# Tuning a minibinder against a Kalanchoe Bet v I-like protein

The target is a Bet v I/Major latex protein domain-containing protein from *Kalanchoe fedtschenkoi*.

Target sequence: MASVEVSEAEAAGGLESEEPSLVGKLEDSIEIKSNAGDFHDVFSCRPHHIPNVSPDNIQGCGMHEGDWGTPGSTIVWDYVHEGKKKFAKEIVEAIDHENYSTTFKVIEGDIMEYYKNFRLIVKATPKKDGEGSIVHWTLEYEKLHENIPDPTSLMEFLHAISKDIDLHLQEVAAAGKNE

Starting binder, a 70-residue miniprotein: MKVYLDVDYETFNGYVSLDAFIRDEDGNVLMERVLAVPLEEYDDDEAIEKILEFVRRQEPFDYIEVRRRR

Co-folded model of the target and the binder:
């Protein structure tokens, strides 16, 4: 069995260079007071309203190709994250109006210096009994190399935007209830 | 290709909000960009240049005519 021993030695040495997968995933959620469908409508159908809602985080939103509310359209964001002006160009890969989910895939932007195949999935779920919803963010990505950290700061950024949207939606709902 | 930049704006809660449209000669909207800039930082020429930088990054038009402000 001499050939087996040589193969195991080469496999052990060669396989030590194989590291954990660069494919990563972050999931986190927050509670909001607003209706899940109303929150979903912002990201799915009128994301260009977000600069007026969360201007300290998102300063611009533009349609590069397609129409608002349409899967396959291309949206460009201008934002400040970690004190730096950044941009992202994203395809709206999917809109699920039944489950209040929207999927964006980054095709160009600052984060592509660190990641590829980067997707953001935002979903809103009504709470049982009572008012409010849970906003769930999923970030799927592949790191360009092993020394790149997971995008936890971006997750916190998305939560901050979500809270600003929730406050806006609460203000709109309160105005509509003043009969 | 020659296109036109039309910008609609208003002041809102201490911000200037700009809704910018790139249109072809037939009036079709090719691109749209929304910006919110703090009122105390607002400079019209600077805002228009930011919009033009966005447009040029996305599509190299031969000529962009800034035509209207509301």

All structures here are models, so every effect on binding is a prediction rather than a measurement.

## 1. M31F

M31F puts an aromatic ring in place of a flexible methionine on the binder's third strand. The starting binder has no reliable placement on the target, so its residues have no known partners.

The calculation disfavors the mutation. The placement stays uncertain, and the starting sequence remains the working design.

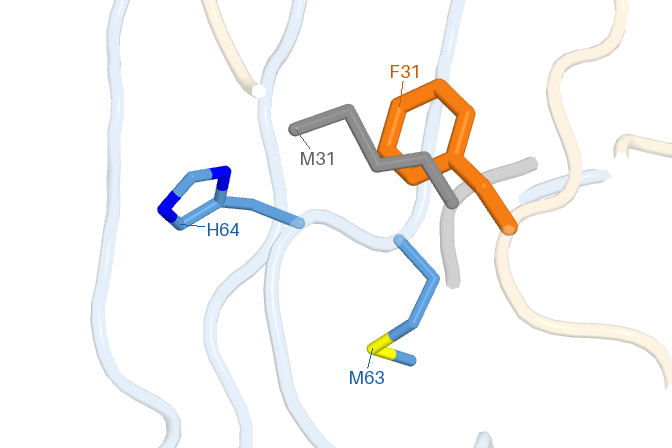
M31F near target M63 and H64, with the old side chain in gray, the new one in orange and target residues in blue. Each close-up shows one of several predicted models, with close polar atoms joined by dashes; a bond that most other predictions lack is treated as absent in the text.

## 2. R33N+A36Y

Further along that strand, R33N removes a positive charge and A36Y adds a large ring. Predicted affinity is lower. Neither new residue finds a dependable partner, so contacts cannot explain the drop.

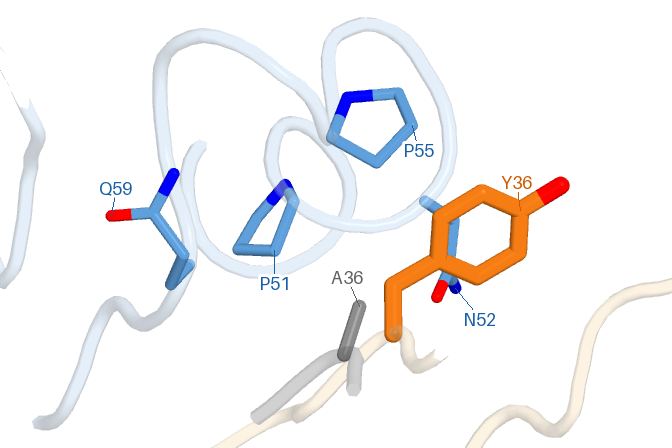
A36Y with target P51, N52, P55 and Q59.

## 3. M31F+R33S+F54T

M31F returns alongside two small hydroxyl-bearing residues: serine at 33 and threonine at 54, in the binder's first helix. This variant is a poorer predicted binder, again without a settled position on the target.

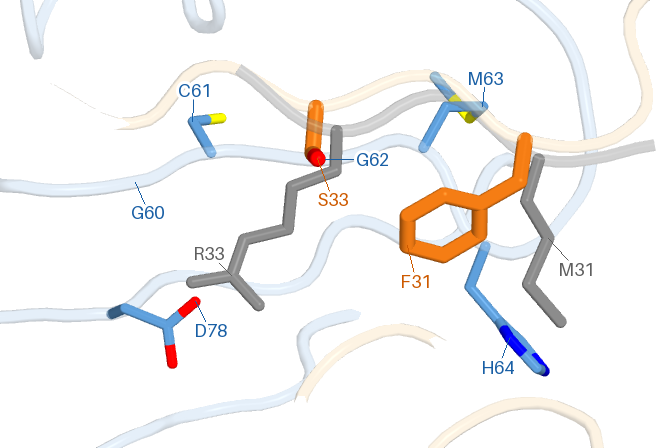
R33S and M31F near target G60 through H64 and D78.

## 4. E32W+F54N

Tryptophan replaces an acidic residue on the third strand, while the helix trades phenylalanine for polar asparagine. The modelled interaction gets weaker. Losing a hydrophobic side chain could unsettle the helix's packing, but the docking is too uncertain to assign a cause.

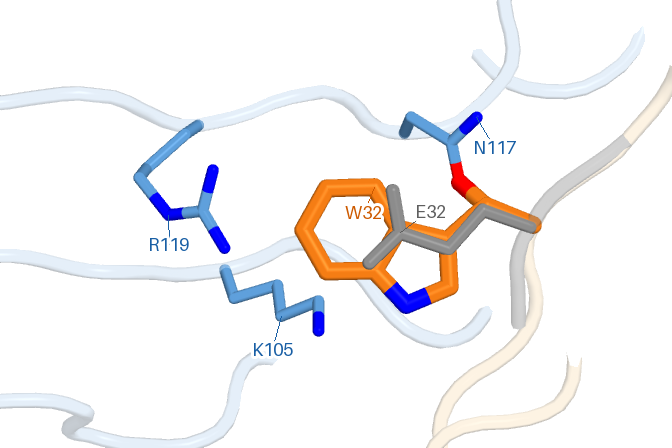
E32W near target K105, N117 and R119, with the old binder overlaid on the new pose.

## 5. M31P+L35G

Two hydrophobic residues on the third strand become proline and glycine. The pair is predicted to be deleterious, and no trustworthy pose emerges. Both are generally poor strand formers, which may matter here: proline lacks a backbone NH, and glycine adds flexibility.

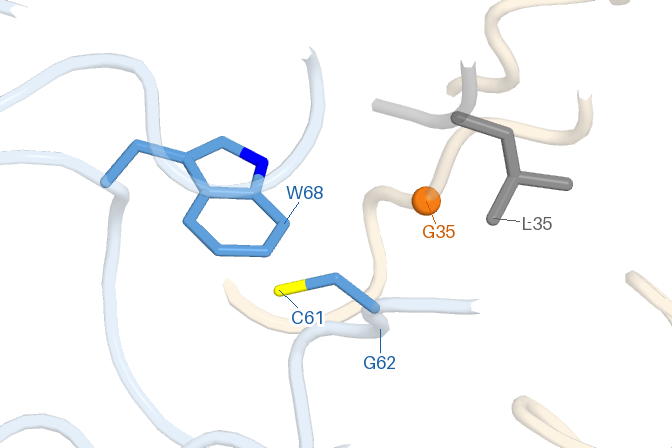
L35G near target C61, G62 and W68, with the old binder overlaid on the new pose.

## 6. A36K

The binder's small A36 becomes a long, positively charged lysine. Predicted affinity falls, and there is no credible interface to show why.

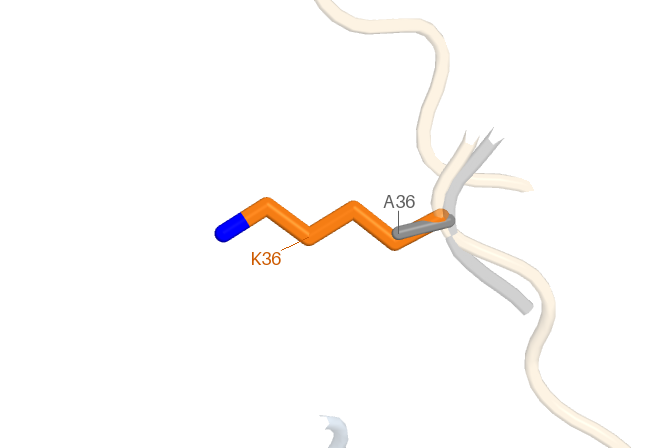
A36K with the old binder overlaid on the new pose and no target residue near enough to draw.

## 7. Y15F+R33E+F54Y

Y15 on the binder's second strand loses its hydroxyl, F54 gains one, and position 33 reverses its charge. The combination is disfavored by the calculation. With the complex still ill defined, no single mutation can be blamed.

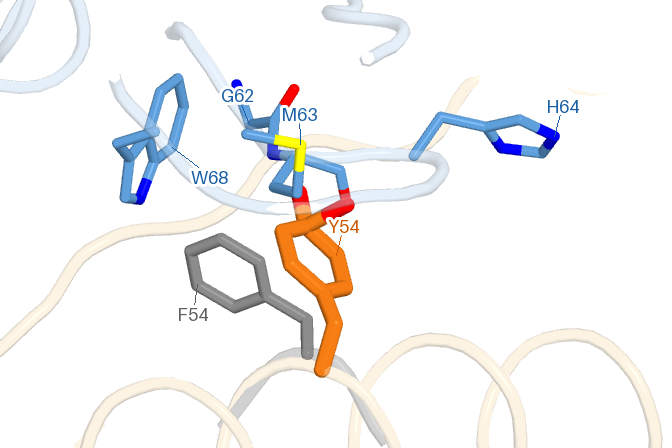
F54Y near target G62, M63, H64 and W68, with the old binder overlaid on the new pose.

## 8. Y15I+M31E

Branched isoleucine replaces the ring at 15, and an acid replaces the methionine at 31. The result is a poorer predicted binder whose position on the target remains unresolved.

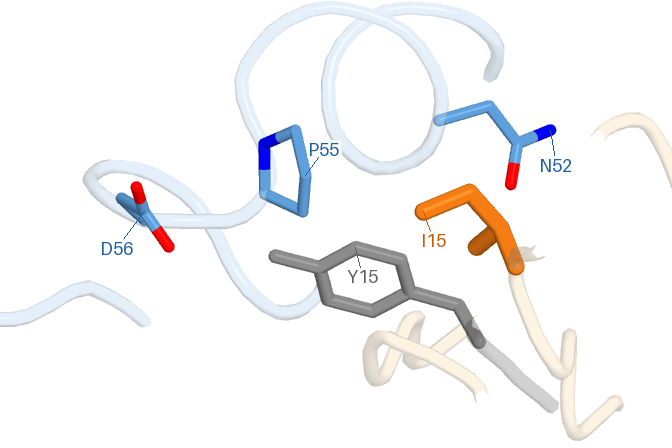
Y15I with target N52, P55 and D56.

## 9. A36W

Alanine's methyl group gives way to the largest side chain. The modelled interaction weakens. As with tyrosine and lysine, extra bulk at 36 does not come with a well-defined complex.

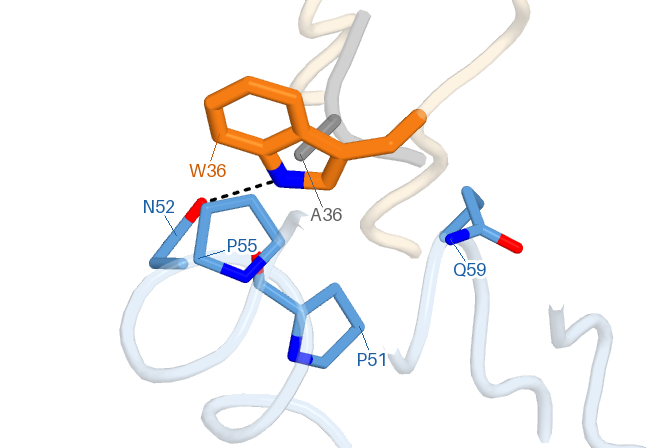
A36W with target P51, N52, P55 and Q59.

## 10. L30H+F54H

Histidine replaces two hydrophobic binder residues, one on the third strand and one in the helix. The calculation disfavors this variant and offers no dependable contacts to interpret.

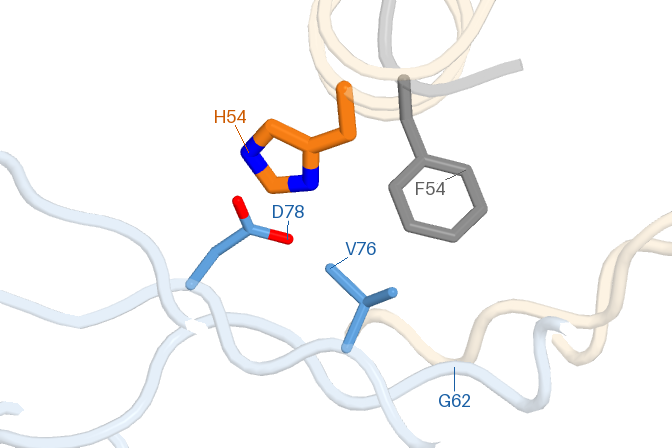
F54H with target G62, V76 and D78.

## 11. L30R+L35F

Two leucines on the third strand change, one to charged arginine and one to aromatic phenylalanine. Together they are predicted to be roughly neutral. The docking is still uncertain, and neither is kept.

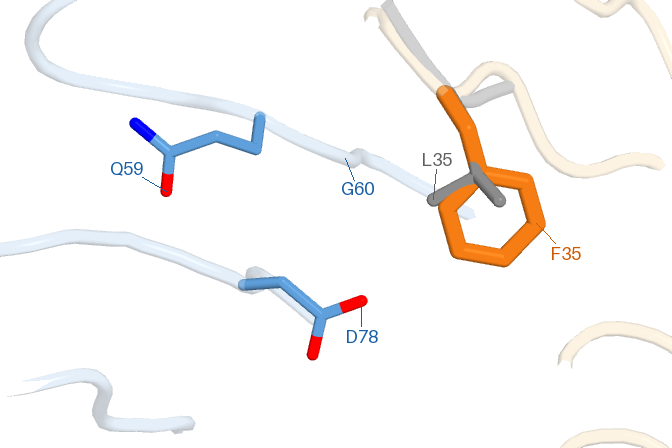
L35F with target Q59, G60 and D78.

## 12. Q58S

Q58S shortens a polar residue in the binder's helix that has no established partner. Predicted affinity is about the same. The serine only grazes target H64, probably too lightly to matter, and the starting sequence is still the working design.

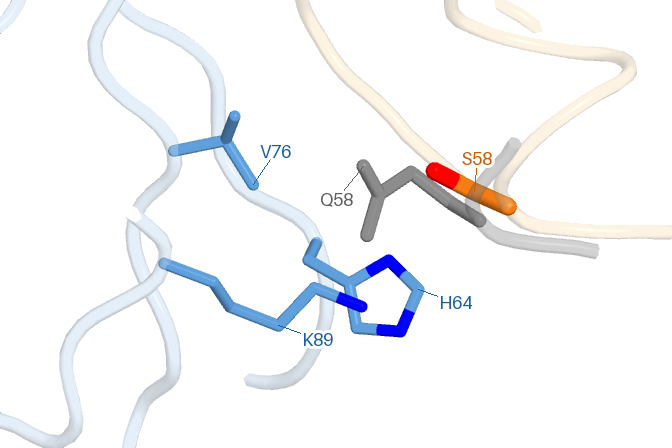
Q58S with target H64, V76 and K89.

## 13. R33Y

Tyrosine replaces the binder's R33, swapping a flexible, charged side chain of uncertain placement for a ring with a hydroxyl.

The calculation strongly favors this mutation, and it becomes the working design. The binder now has a defined position, with Y33 lying against target G60, C61 and G62 and hydrogen bonding to target D78.

Glycines have no side chains, so they leave a strand's backbone exposed. A flat ring can cover that surface, and tyrosine adds a polar tip for the nearby aspartate. This double fit probably explains the gain. Arginine could in principle pair with D78 too, so opposite charge alone seems insufficient.

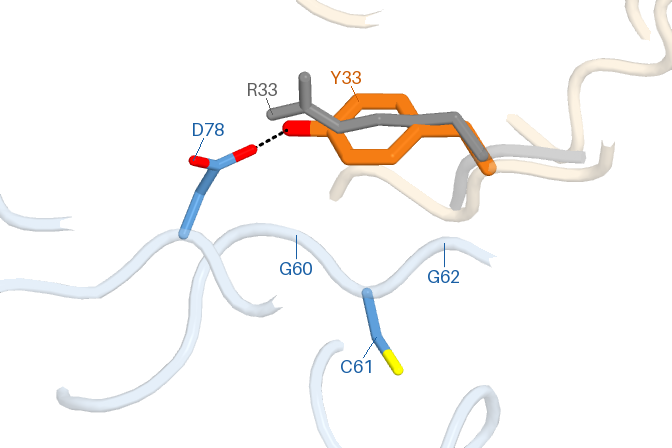
R33Y with target G60, C61, G62 and D78.

## 14. A36V+K50E

In the working design, binder A36 rests on target P51 and makes a backbone hydrogen bond with target Q59. K50, in the binder's helix, has no persistent partner. They become valine and glutamate.

This is a better predicted binder, and both mutations carry forward. V36 keeps alanine's contacts and also reaches target N52, while E50 only brushes target K85. Valine suits strands and adds modest bulk, making it the likelier contributor, though neither mutation is tested alone. The larger residues tried at 36 lacked Y33, so they do not establish a size limit.

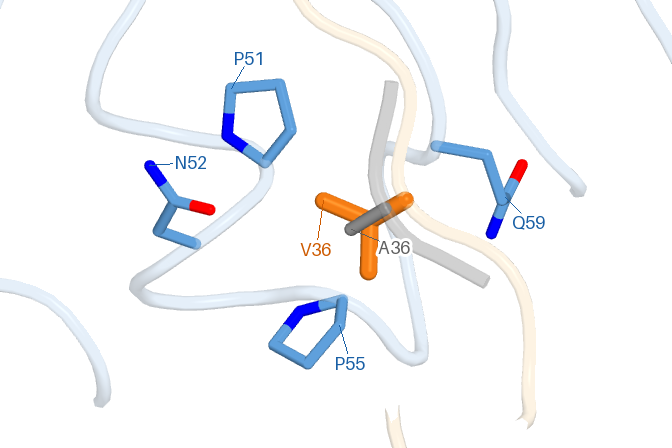
A36V with target P51, N52, P55 and Q59.

## 15. Y33D

Aspartate replaces the binder tyrosine that covers target G60 through G62 and hydrogen bonds to D78.

Predicted affinity is much lower, so Y33 stays. D33 packs only against G62, loses the hydrogen bond and brings a negative charge close to D78. Lost surface and repulsion probably both contribute, and a new contact between binder M31 and target H64 does not compensate.

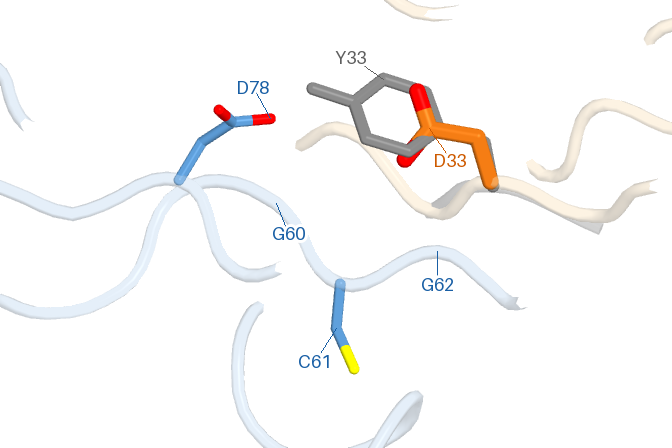
Y33D with target G60, C61, G62 and D78.

## 16. T11V+Y15R+R56Y

Binder Y15 leans on target P55 and hydrogen bonds to target D56. It becomes arginine, alongside mutations at T11 in the first strand and R56 in the helix, neither of which holds a lasting target contact.

The modelled interaction is essentially unchanged, and the variant is set aside. R15 still packs on P55, but the bond to D56 is gone and no salt bridge replaces it. V11 and Y56 make no consistent contact with the target.

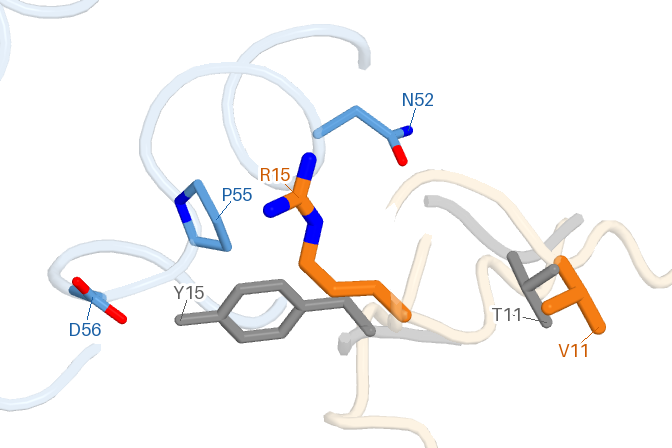
Y15R and T11V with target N52, P55 and D56.

## 17. Y15R+I22L+R56Y

The same mutations at 15 and 56 now accompany I22L on the binder's second strand. Y15 again starts against target P55 and D56, while I22 and R56 have no regular partners.

The trio is predicted to be beneficial and joins the working design. This time R15 both packs on P55 and forms a salt bridge with D56. L22 and Y56 stay out of steady contact. Elsewhere, binder M31 packs on target H64 and binder E59 hydrogen bonds to it, while binder F12 loses contact with target N52.

The salt bridge is a plausible contributor, but variant 16 also contains R15 and shows no predicted gain. Adding I22L or leaving out T11V may subtly change how the binder sits; the contacts do not reveal which.

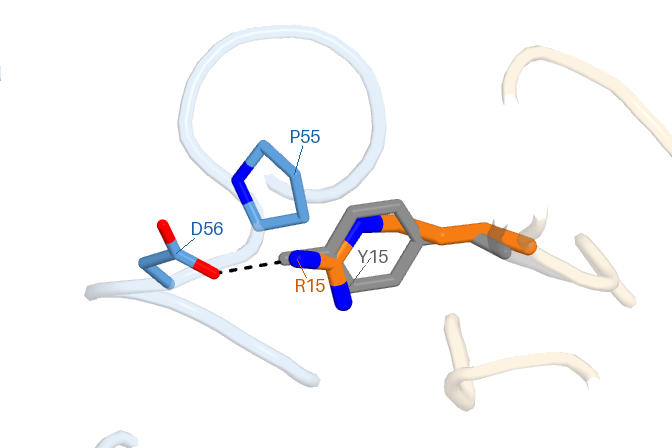
Y15R with target P55 and D56.

## 18. M31Y+E32K+Y33H

Three neighbors on the binder's third strand change together. M31 packs on target H64. E32 pairs its backbone with target M63, and both packs on and hydrogen bonds to target W68. Y33 covers target G60 through G62 and D78, and hydrogen bonds to that aspartate.

The modelled interaction gets far weaker, and the variant is dropped. Y31 spreads over G62, M63 and H64. K32 keeps the backbone pairing and W68 packing and adds packing on M63, but trades the W68 hydrogen bond for one to the backbone of target G66. H33 still hydrogen bonds to D78 but no longer packs on it or G60.

Binder L30 gains a backbone bond with target E65, and binder L35 meets target Q59. However, the helix region loses ground: binder F54 leaves G62, R57 loses its salt bridge with D78, E59 loses its bond to H64, and E50 comes near the like-charged D78. The new strand contacts may come at the helix's expense, though no one mutation can be singled out.

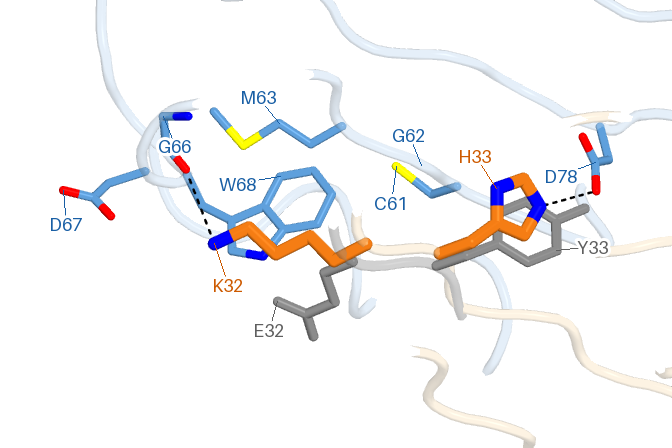
E32K and Y33H with target C61, G62, M63, G66, W68 and D78.

## The final design and what the target wants

The best design is variant 17, which carries Y15R+I22L+R33Y+A36V+K50E+R56Y. It is a far better predicted binder than the start, with a confidently modelled interface.

Final sequence: MKVYLDVDYETFNGRVSLDAFLRDEDGNVLMEYVLVVPLEEYDDDEAIEEILEFVYRQEPFDYIEVRRRR

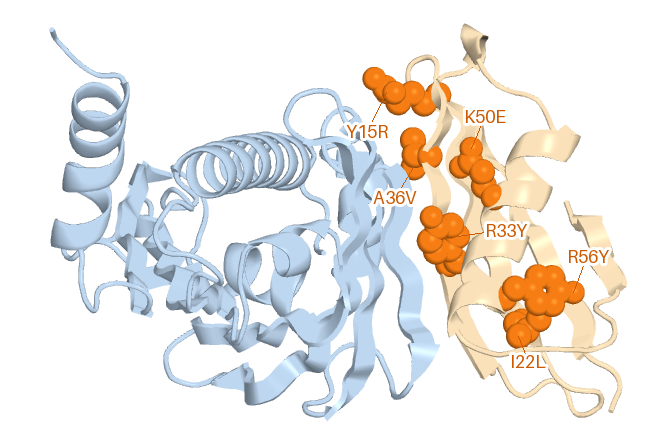
The final complex, with the target in pale blue, the binder in pale orange and side chains that differ from the start as orange spheres.

The predictions favor a binder strand laid along the target's Q59 to M63 strand. Binder E32, V34 and V36 make backbone hydrogen bonds with target M63, C61 and Q59, respectively. Tyrosine at 33 has the clearest support, covering the glycine-rich surface while bonding to D78. Compact hydrophobic side chains at 34 and 36 fit against target H48, P51 and N52, and glutamate at 32 engages target W68.

Around this core, the model places binder R15 against target P55 and D56, binder S17 in a hydrogen bond with N52, and binder M31 against H64. From the helix, hydrophobic F54 packs on target G62 and V76, positive R57 pairs with D78, and polar Q58 meets H64 and K89. Binder E59 also bonds to H64, though it sits near the like-charged target E65. These supporting contacts are less well tested than Y33.

The predictions argue against a small acidic residue at 33 and, more tentatively, against strand-breaking residues along the pairing edge or strand mutations that cost the helix its contacts.